# Tuning a minibinder for Jacalin-related lectin 24

The target is the jacalin-type lectin domain of Arabidopsis thaliana Jacalin-related lectin 24: MFKVGPIGSKQYYDKSWEEKGRNMISSIYVAFNKDSIKCIQFSYFHNGVHVVSEKHGSSKGQSYEIVRLNDDEYVTGLSGIFWERKVTSLTFHTNQGKHGPFCNGTGYSSSYMADYKKEIDVKIRDRREFGGFFGSFDDEFDGLTSIGIYVYP

The starting binder has 91 residues: MSVPEKIRKKVIEFAKEVAGNEPEIFKKIMEEVEEFKKIKNPTKRDFRLFMKNVRMRLVQSKNYTPEKSAAFDELDDEAYKMFVEDLKKKQ

Predicted complex (target, then binder):
Amino acid sequence: MFKVGPIGSKQYYDKSWEEKGRNMISSIYVAFNKDSIKCIQFSYFHNGVHVVSEKHGSSKGQSYEIVRLNDDEYVTGLSGIFWERKVTSLTFHTNQGKHGPFCNGTGYSSSYMADYKKEIDVKIRDRREFGGFFGSFDDEFDGLTSIGIYVYP
Amino acid sequence: MSVPEKIRKKVIEFAKEVAGNEPEIFKKIMEEVEEFKKIKNPTKRDFRLFMKNVRMRLVQSKNYTPEKSAAFDELDDEAYKMFVEDLKKKQ
Repeated sequence: MFKVGPIGSKQYYDKSWEEKGRNMISSIYVAFNKDSIKCIQFSYFHNGVHVVSEKHGSSKGQSYEIVRLNDDEYVTGLSGIFWERKVTSLTFHTNQGKHGPFCNGTGYSSSYMADYKKEIDVKIRDRREFGGFFGSFDDEFDGLTSIGIYVYP
Repeated sequence: MSVPEKIRKKVIEFAKEVAGNEPEIFKKIMEEVEEFKKIKNPTKRDFRLFMKNVRMRLVQSKNYTPEKSAAFDELDDEAYKMFVEDLKKKQ
């Protein structure tokens, strides 16, 4: 299992998080405001029950969306914008389409922001190749600062 | 030269490169530098807020390109490391 990405980067003072081996995602909770992604939390289907991850970030006072994956739907990639040390837009890619973008917090022209748009396409063709998410978070100011994907060889 | 003074000098030099021809922006950055200087025993949070406030002024500059953004990230990381090491010496 190896890491792909992340979109963004961990700063010195950020906290890392990971959901390694958690590949049977049933839903993704995404909290955000007008500026950036503030919180991510996952639900997994494991041994006949739903298991909910820790929240990575703070959802207090934020807008939110819940991505619900179908039974035959699995994650194949990510896209988003990393600007001024935070993830300001995020889209989940699956074998069935895209969920998002969530948040659009850049405030600058599209031509100026072109260098900040990033995409992770790992060409996953089988649910078993997706190995879960990882990332980093700043609980004081910036919220989500990075997010990437574990991949099984 | 003290570590806080070294950090402020680096921030001023960076700000001159980006906003030296933009008096309103540069003045606001210098105000942030002076406010940080007044803090007798600055904490990690004081430092992070200082650098965040400088960054928010820099993004208003027409010269704040992706290249300058990446360079400020490097400065921020190095300055934070220096600041934290200096705090440990004072304990």

The site consists mostly of target loops that mix aromatic and charged side chains. Binder helix 3 faces the target's Y13, F141 and acidic D138, E140 and E84, while helix 4 meets the target's Y12, Y13 and R85.

All structures and binding outcomes here are computed, and none has been checked by experiment. Each round makes one swap in the current lead, initially the starting binder.

## Round 1: Y80I

Problem: Binder Y80, on helix 4, rests against target Y12 and Y13. What happens with isoleucine there?

Solution: Predicted binding is about the same, so the lead stays. I80 touches both tyrosines, suggesting that this contact does not require a ring.

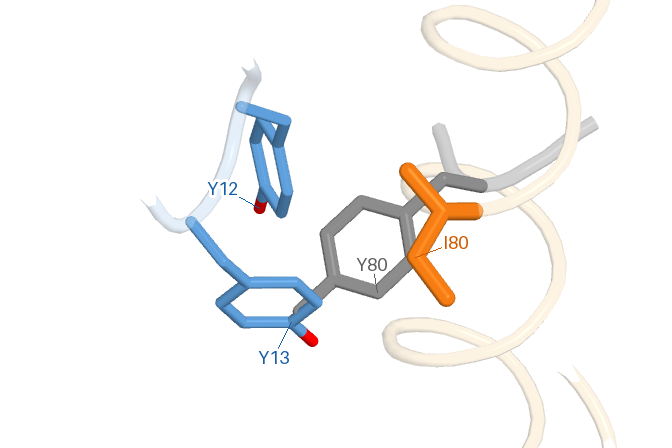
Y80I beside target Y12 and Y13, with the old side chain gray, the new one orange and target residues blue. Only one of the repeated predictions is pictured each time, with dashes for its possible hydrogen bonds; the description keeps to bonds found in a majority of the models.

## Round 2: R55Q

Problem: On helix 3, binder R55 lies against target E84 and R85, forming a salt bridge with E84 despite R85's like charge. How does neutral glutamine fare?

Solution: The variant is predicted to bind more weakly and is dropped. It yields no reliable bound structure, but losing the attraction to E84 may outweigh any relief from repulsion.

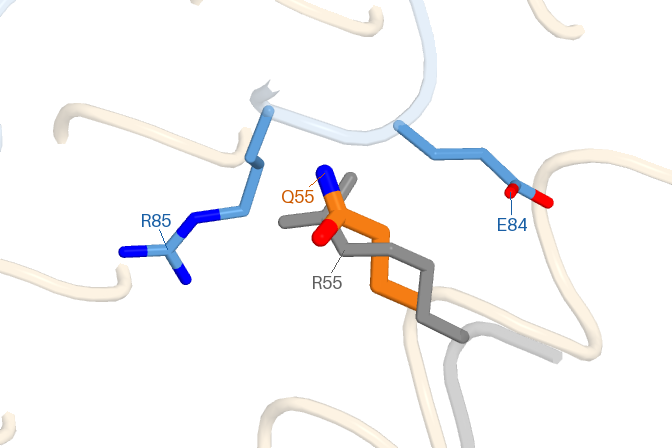
R55Q with target E84 and R85.

## Round 3: A70D

Problem: Binder A70, on helix 4, has no lasting contact with the target. What does adding an aspartate's charge do?

Solution: The modelled interaction holds steady, and the lead keeps alanine. D70 also finds no steady partner, which probably explains the indifference.

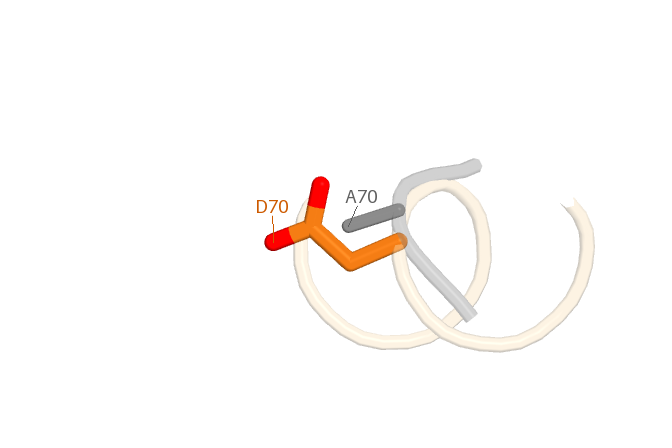
A70D, with no target residue near enough to show.

## Round 4: R45W

Problem: Binder R45, on helix 3, pairs with target E140 and leans on F141. How does tryptophan compare?

Solution: Expected affinity hardly moves, so R45 stays. W45 retains the F141 contact without the salt bridge, which therefore seems dispensable.

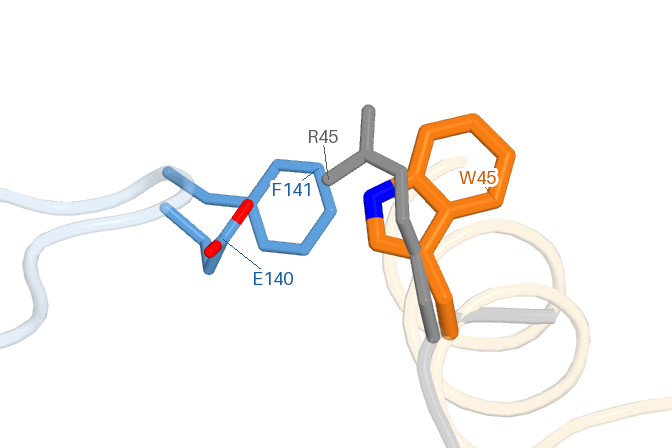
R45W with target E140 and F141.

## Round 5: V59I

Problem: Binder V59, on helix 3, touches target E84 and hydrogen-bonds through its backbone to target Y108. What follows from the slightly larger isoleucine?

Solution: It is predicted to bind about as tightly and is not adopted. I59 meets target W83 and E84 but loses the Y108 bond, perhaps an even trade.

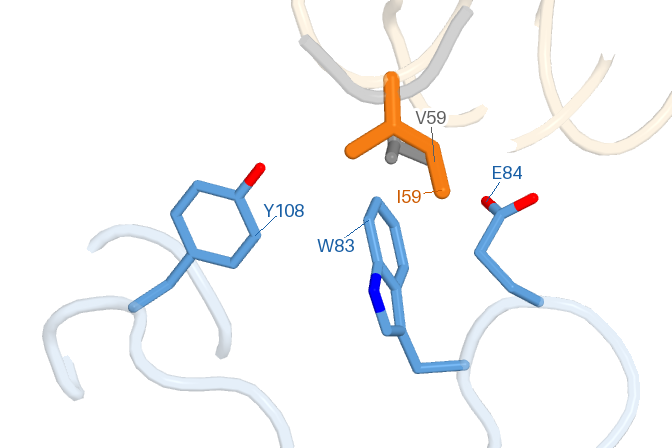
V59I with target W83, E84 and Y108.

## Round 6: R48D

Problem: Binder R48, on helix 3, sits against target Y13 and F141 and forms a salt bridge with D138. What if aspartate reverses its charge?

Solution: The swap is expected to reduce affinity sharply and is rejected. No dependable binding geometry emerges. A short acid would plausibly lose the aromatic contacts and repel D138.

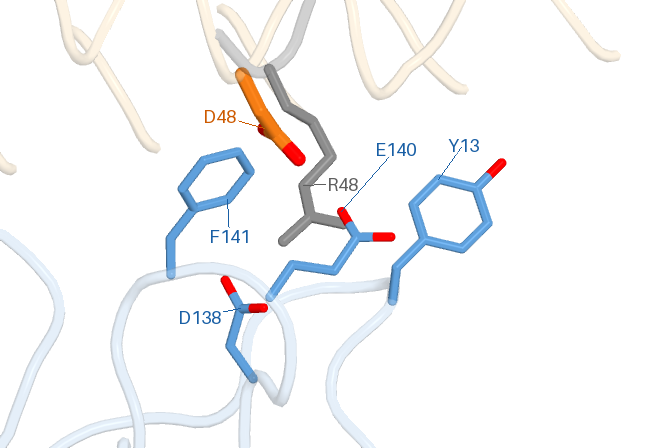
R48D with target Y13, D138, E140 and F141.

## Round 7: R55Y

Problem: Binder R55 offers target E84 and R85 both a charge and a broad surface. How does tyrosine's ring serve there?

Solution: The modelled interaction gets much weaker, so arginine remains. The new contacts are uncertain, but tyrosine cannot form the salt bridge, and its rigid bulk may fit poorly.

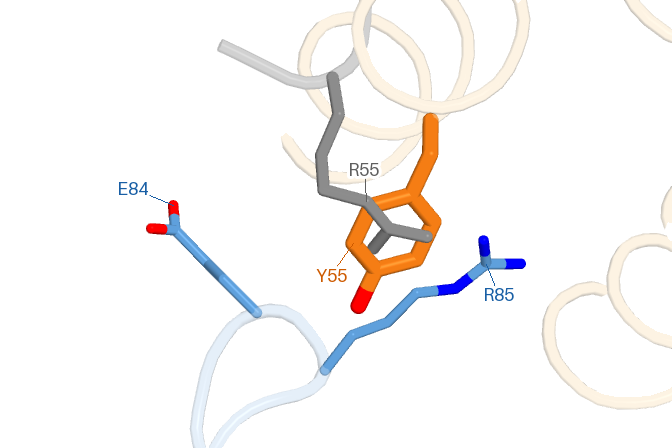
R55Y with target E84 and R85.

## Round 8: V59H

Problem: Binder V59 contacts target E84 and Y108. What does the more polar histidine change?

Solution: Predicted affinity is similar, and valine stays. H59 touches target W83 and E84, while binder R55 loses its salt bridge to E84 and binder Y64 leaves that residue. Gains elsewhere, including a bridge from binder R48 to target E140, may compensate.

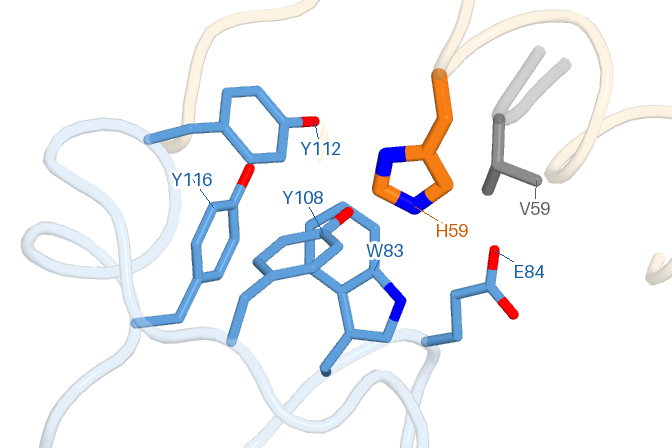
V59H with target W83, E84, Y108, Y112 and Y116.

## Round 9: R55K

Problem: Binder R55 pairs with target E84 next to R85. What happens when lysine supplies the charge?

Solution: Modelled binding stays level, leaving the lead as it is. K55 only grazes those residues, and binder Y64 and S69 lose their hydrogen bonds to E84, while helix 4 gains bonds to target Q11 and Y12. Set beside glutamine and tyrosine, lysine suggests that positive charge matters here even without a close salt bridge.

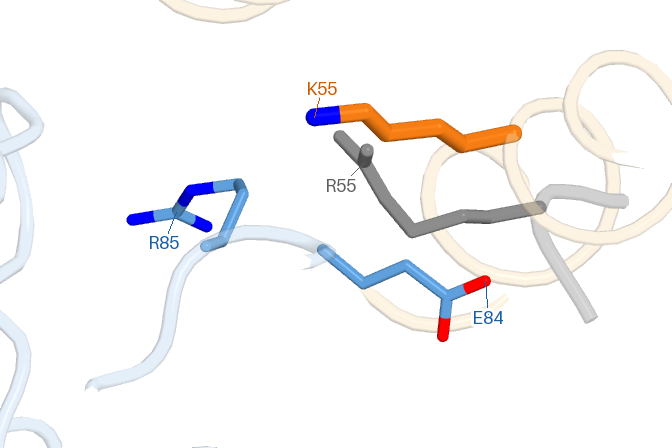
R55K with target E84 and R85.

## Round 10: R48Q

Problem: Binder R48 engages target Y13, F141 and D138. How does glutamine, polar but uncharged, compare?

Solution: This design is predicted to bind far more weakly and is discarded. Its placement on the target is unreliable. Since glutamine is neutral, repulsion alone is unlikely to explain the earlier aspartate result.

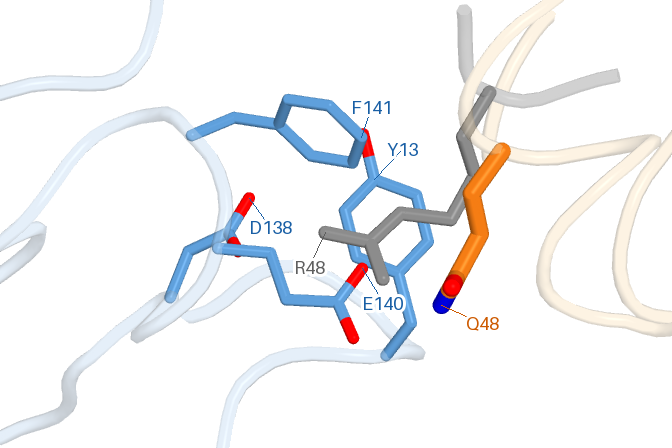
R48Q with target Y13, D138, E140 and F141.

## Round 11: R45K

Problem: Binder R45 reaches target E140 and F141. What does lysine do in its place?

Solution: Little change in affinity is expected, and the lead stands. K45 reproduces both the salt bridge and the ring contact. Arginine, lysine and tryptophan all touch F141, which may be this position's main job.

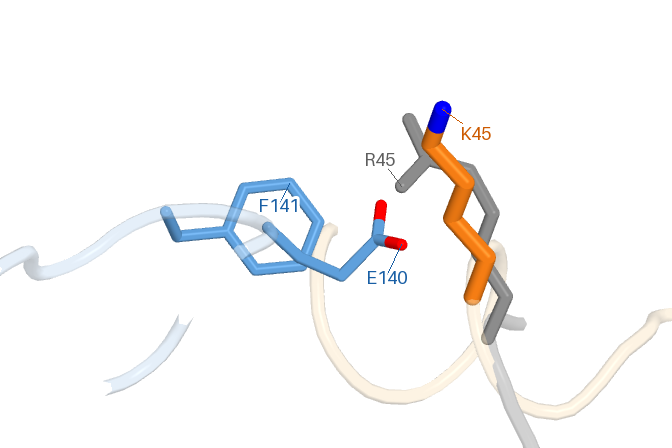
R45K with target E140 and F141.

## Round 12: D77K

Problem: Binder D77, on helix 4, forms a salt bridge with target R85. What comes of reversing its charge with lysine?

Solution: The modelled interaction is about as strong as before, and the swap is not kept. K77 instead lies against target Y12 and bonds to it through the binder backbone, possibly offsetting the lost bridge.

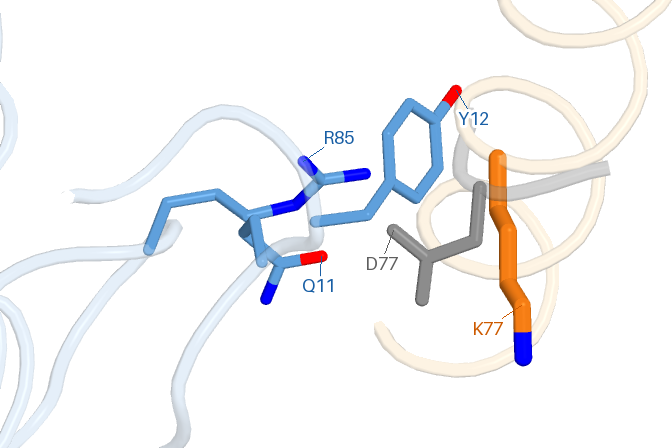
D77K with target Q11, Y12 and R85.

## Round 13: R48N

Problem: Binder R48 spans target Y13, F141 and D138. What is the effect of asparagine's compact amide?

Solution: Predicted affinity falls steeply, so R48 is retained. The complex cannot be modelled with confidence, but asparagine, like aspartate and glutamine, probably lacks the reach and positive charge this spot favors.

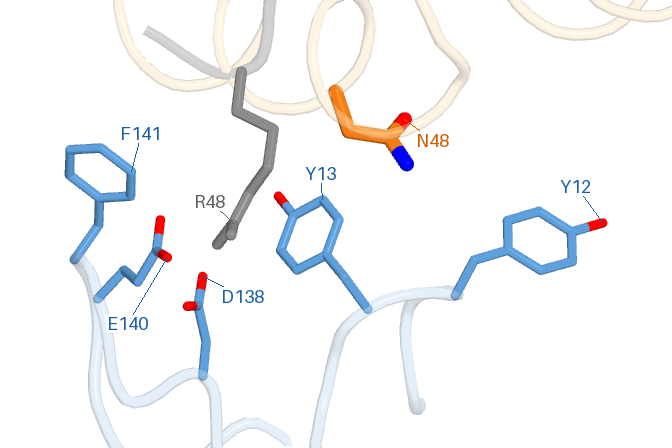
R48N with target Y12, Y13, D138, E140 and F141.

## Round 14: L49N

Problem: Binder L49, on helix 3, nestles against target F141. How does asparagine, similar in size but polar, fare?

Solution: The swap is expected to reduce affinity, and leucine stays. No trustworthy arrangement shows the new contacts, though an amide is likely a poorer partner for a nonpolar ring.

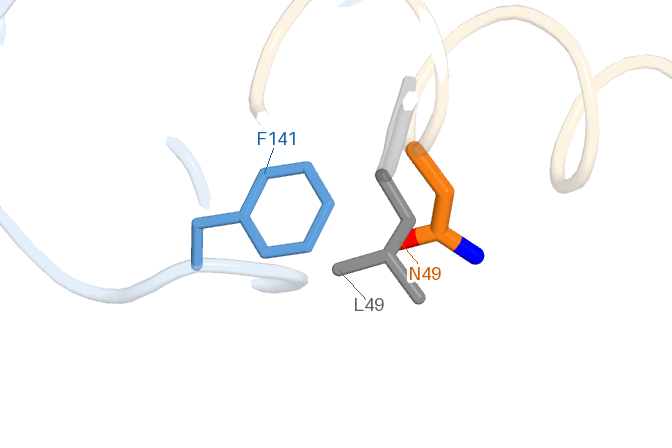
L49N with target F141.

## Round 15: D77N

Problem: Binder D77 pairs with target R85. What if asparagine keeps the shape and removes the charge?

Solution: The design is predicted to bind more tightly and becomes the current lead. N77 hydrogen-bonds to R85 and also touches target Y12. Engaging both may be the advantage, since aspartate favored R85 and lysine Y12.

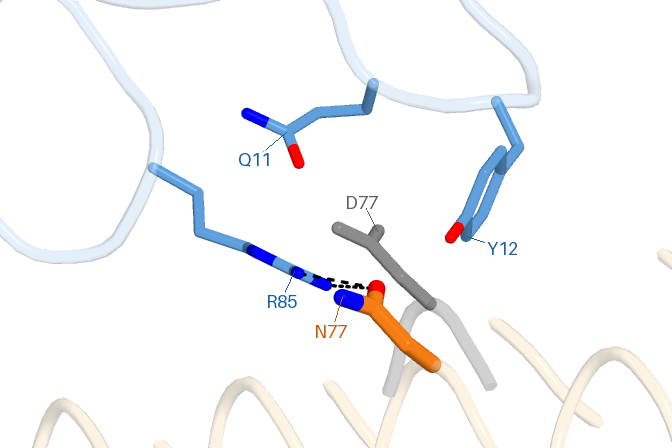
D77N with target Q11, Y12 and R85.

## Round 16: F47L

Problem: In the lead carrying N77, binder F47 on helix 3 makes no persistent target contact. What does the smaller leucine do?

Solution: The modelled interaction gets much stronger, and the swap joins the lead. L47 has no steady target partner either, so its own contacts do not explain the gain.

Elsewhere, binder R48 and K52 gain salt bridges to target D142, and the backbone of binder K62 bonds to target Y112. Binder D73 and D76 give up contacts with target R85. Leucine may let the helices settle differently against the site.

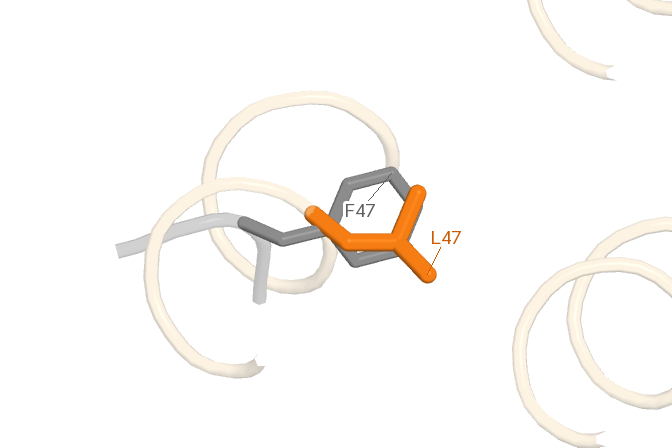
F47L, with no target residue near enough to show.

## The resulting design

The best design carries D77N and F47L and is predicted to bind far more tightly than the start: MSVPEKIRKKVIEFAKEVAGNEPEIFKKIMEEVEEFKKIKNPTKRDLRLFMKNVRMRLVQSKNYTPEKSAAFDELDNEAYKMFVEDLKKKQ

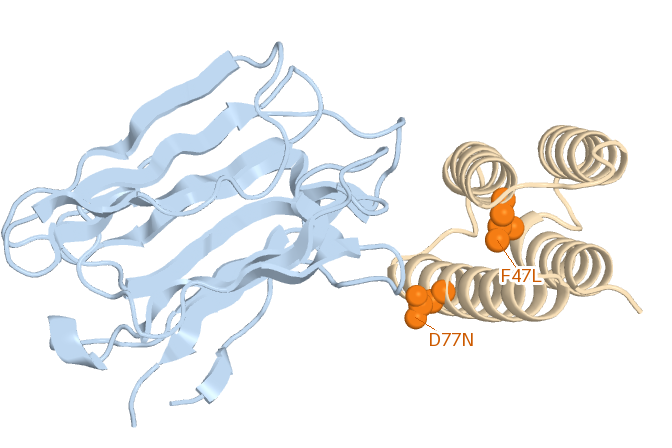
The final complex, with the target pale blue, the binder pale orange and the F47L and D77N side chains as orange spheres.

## What this target wants

The predictions favor long, positive side chains facing the target's acids. Binder R48 is the clearest case, touching target Y13 and F141 while pairing with D138 and D142. Binder position 55 accepts arginine or lysine near target E84, which also takes hydrogen bonds from binder Y64 and S69.

The target's rings appear to suit nonpolar surface. Leucine is preferred to asparagine at binder position 49, while positions 45, 59 and 80 tolerate the alternatives tried. At position 77 the models favor asparagine, which ends up against target Q11 and bonded to the backbone of Y12. At position 47 they favor leucine, probably indirectly, though it is tested only alongside N77.

The swaps to avoid, by these predictions, are shorter neutral or acidic residues at binder position 48, uncharged ones at 55, and a polar amide at 49.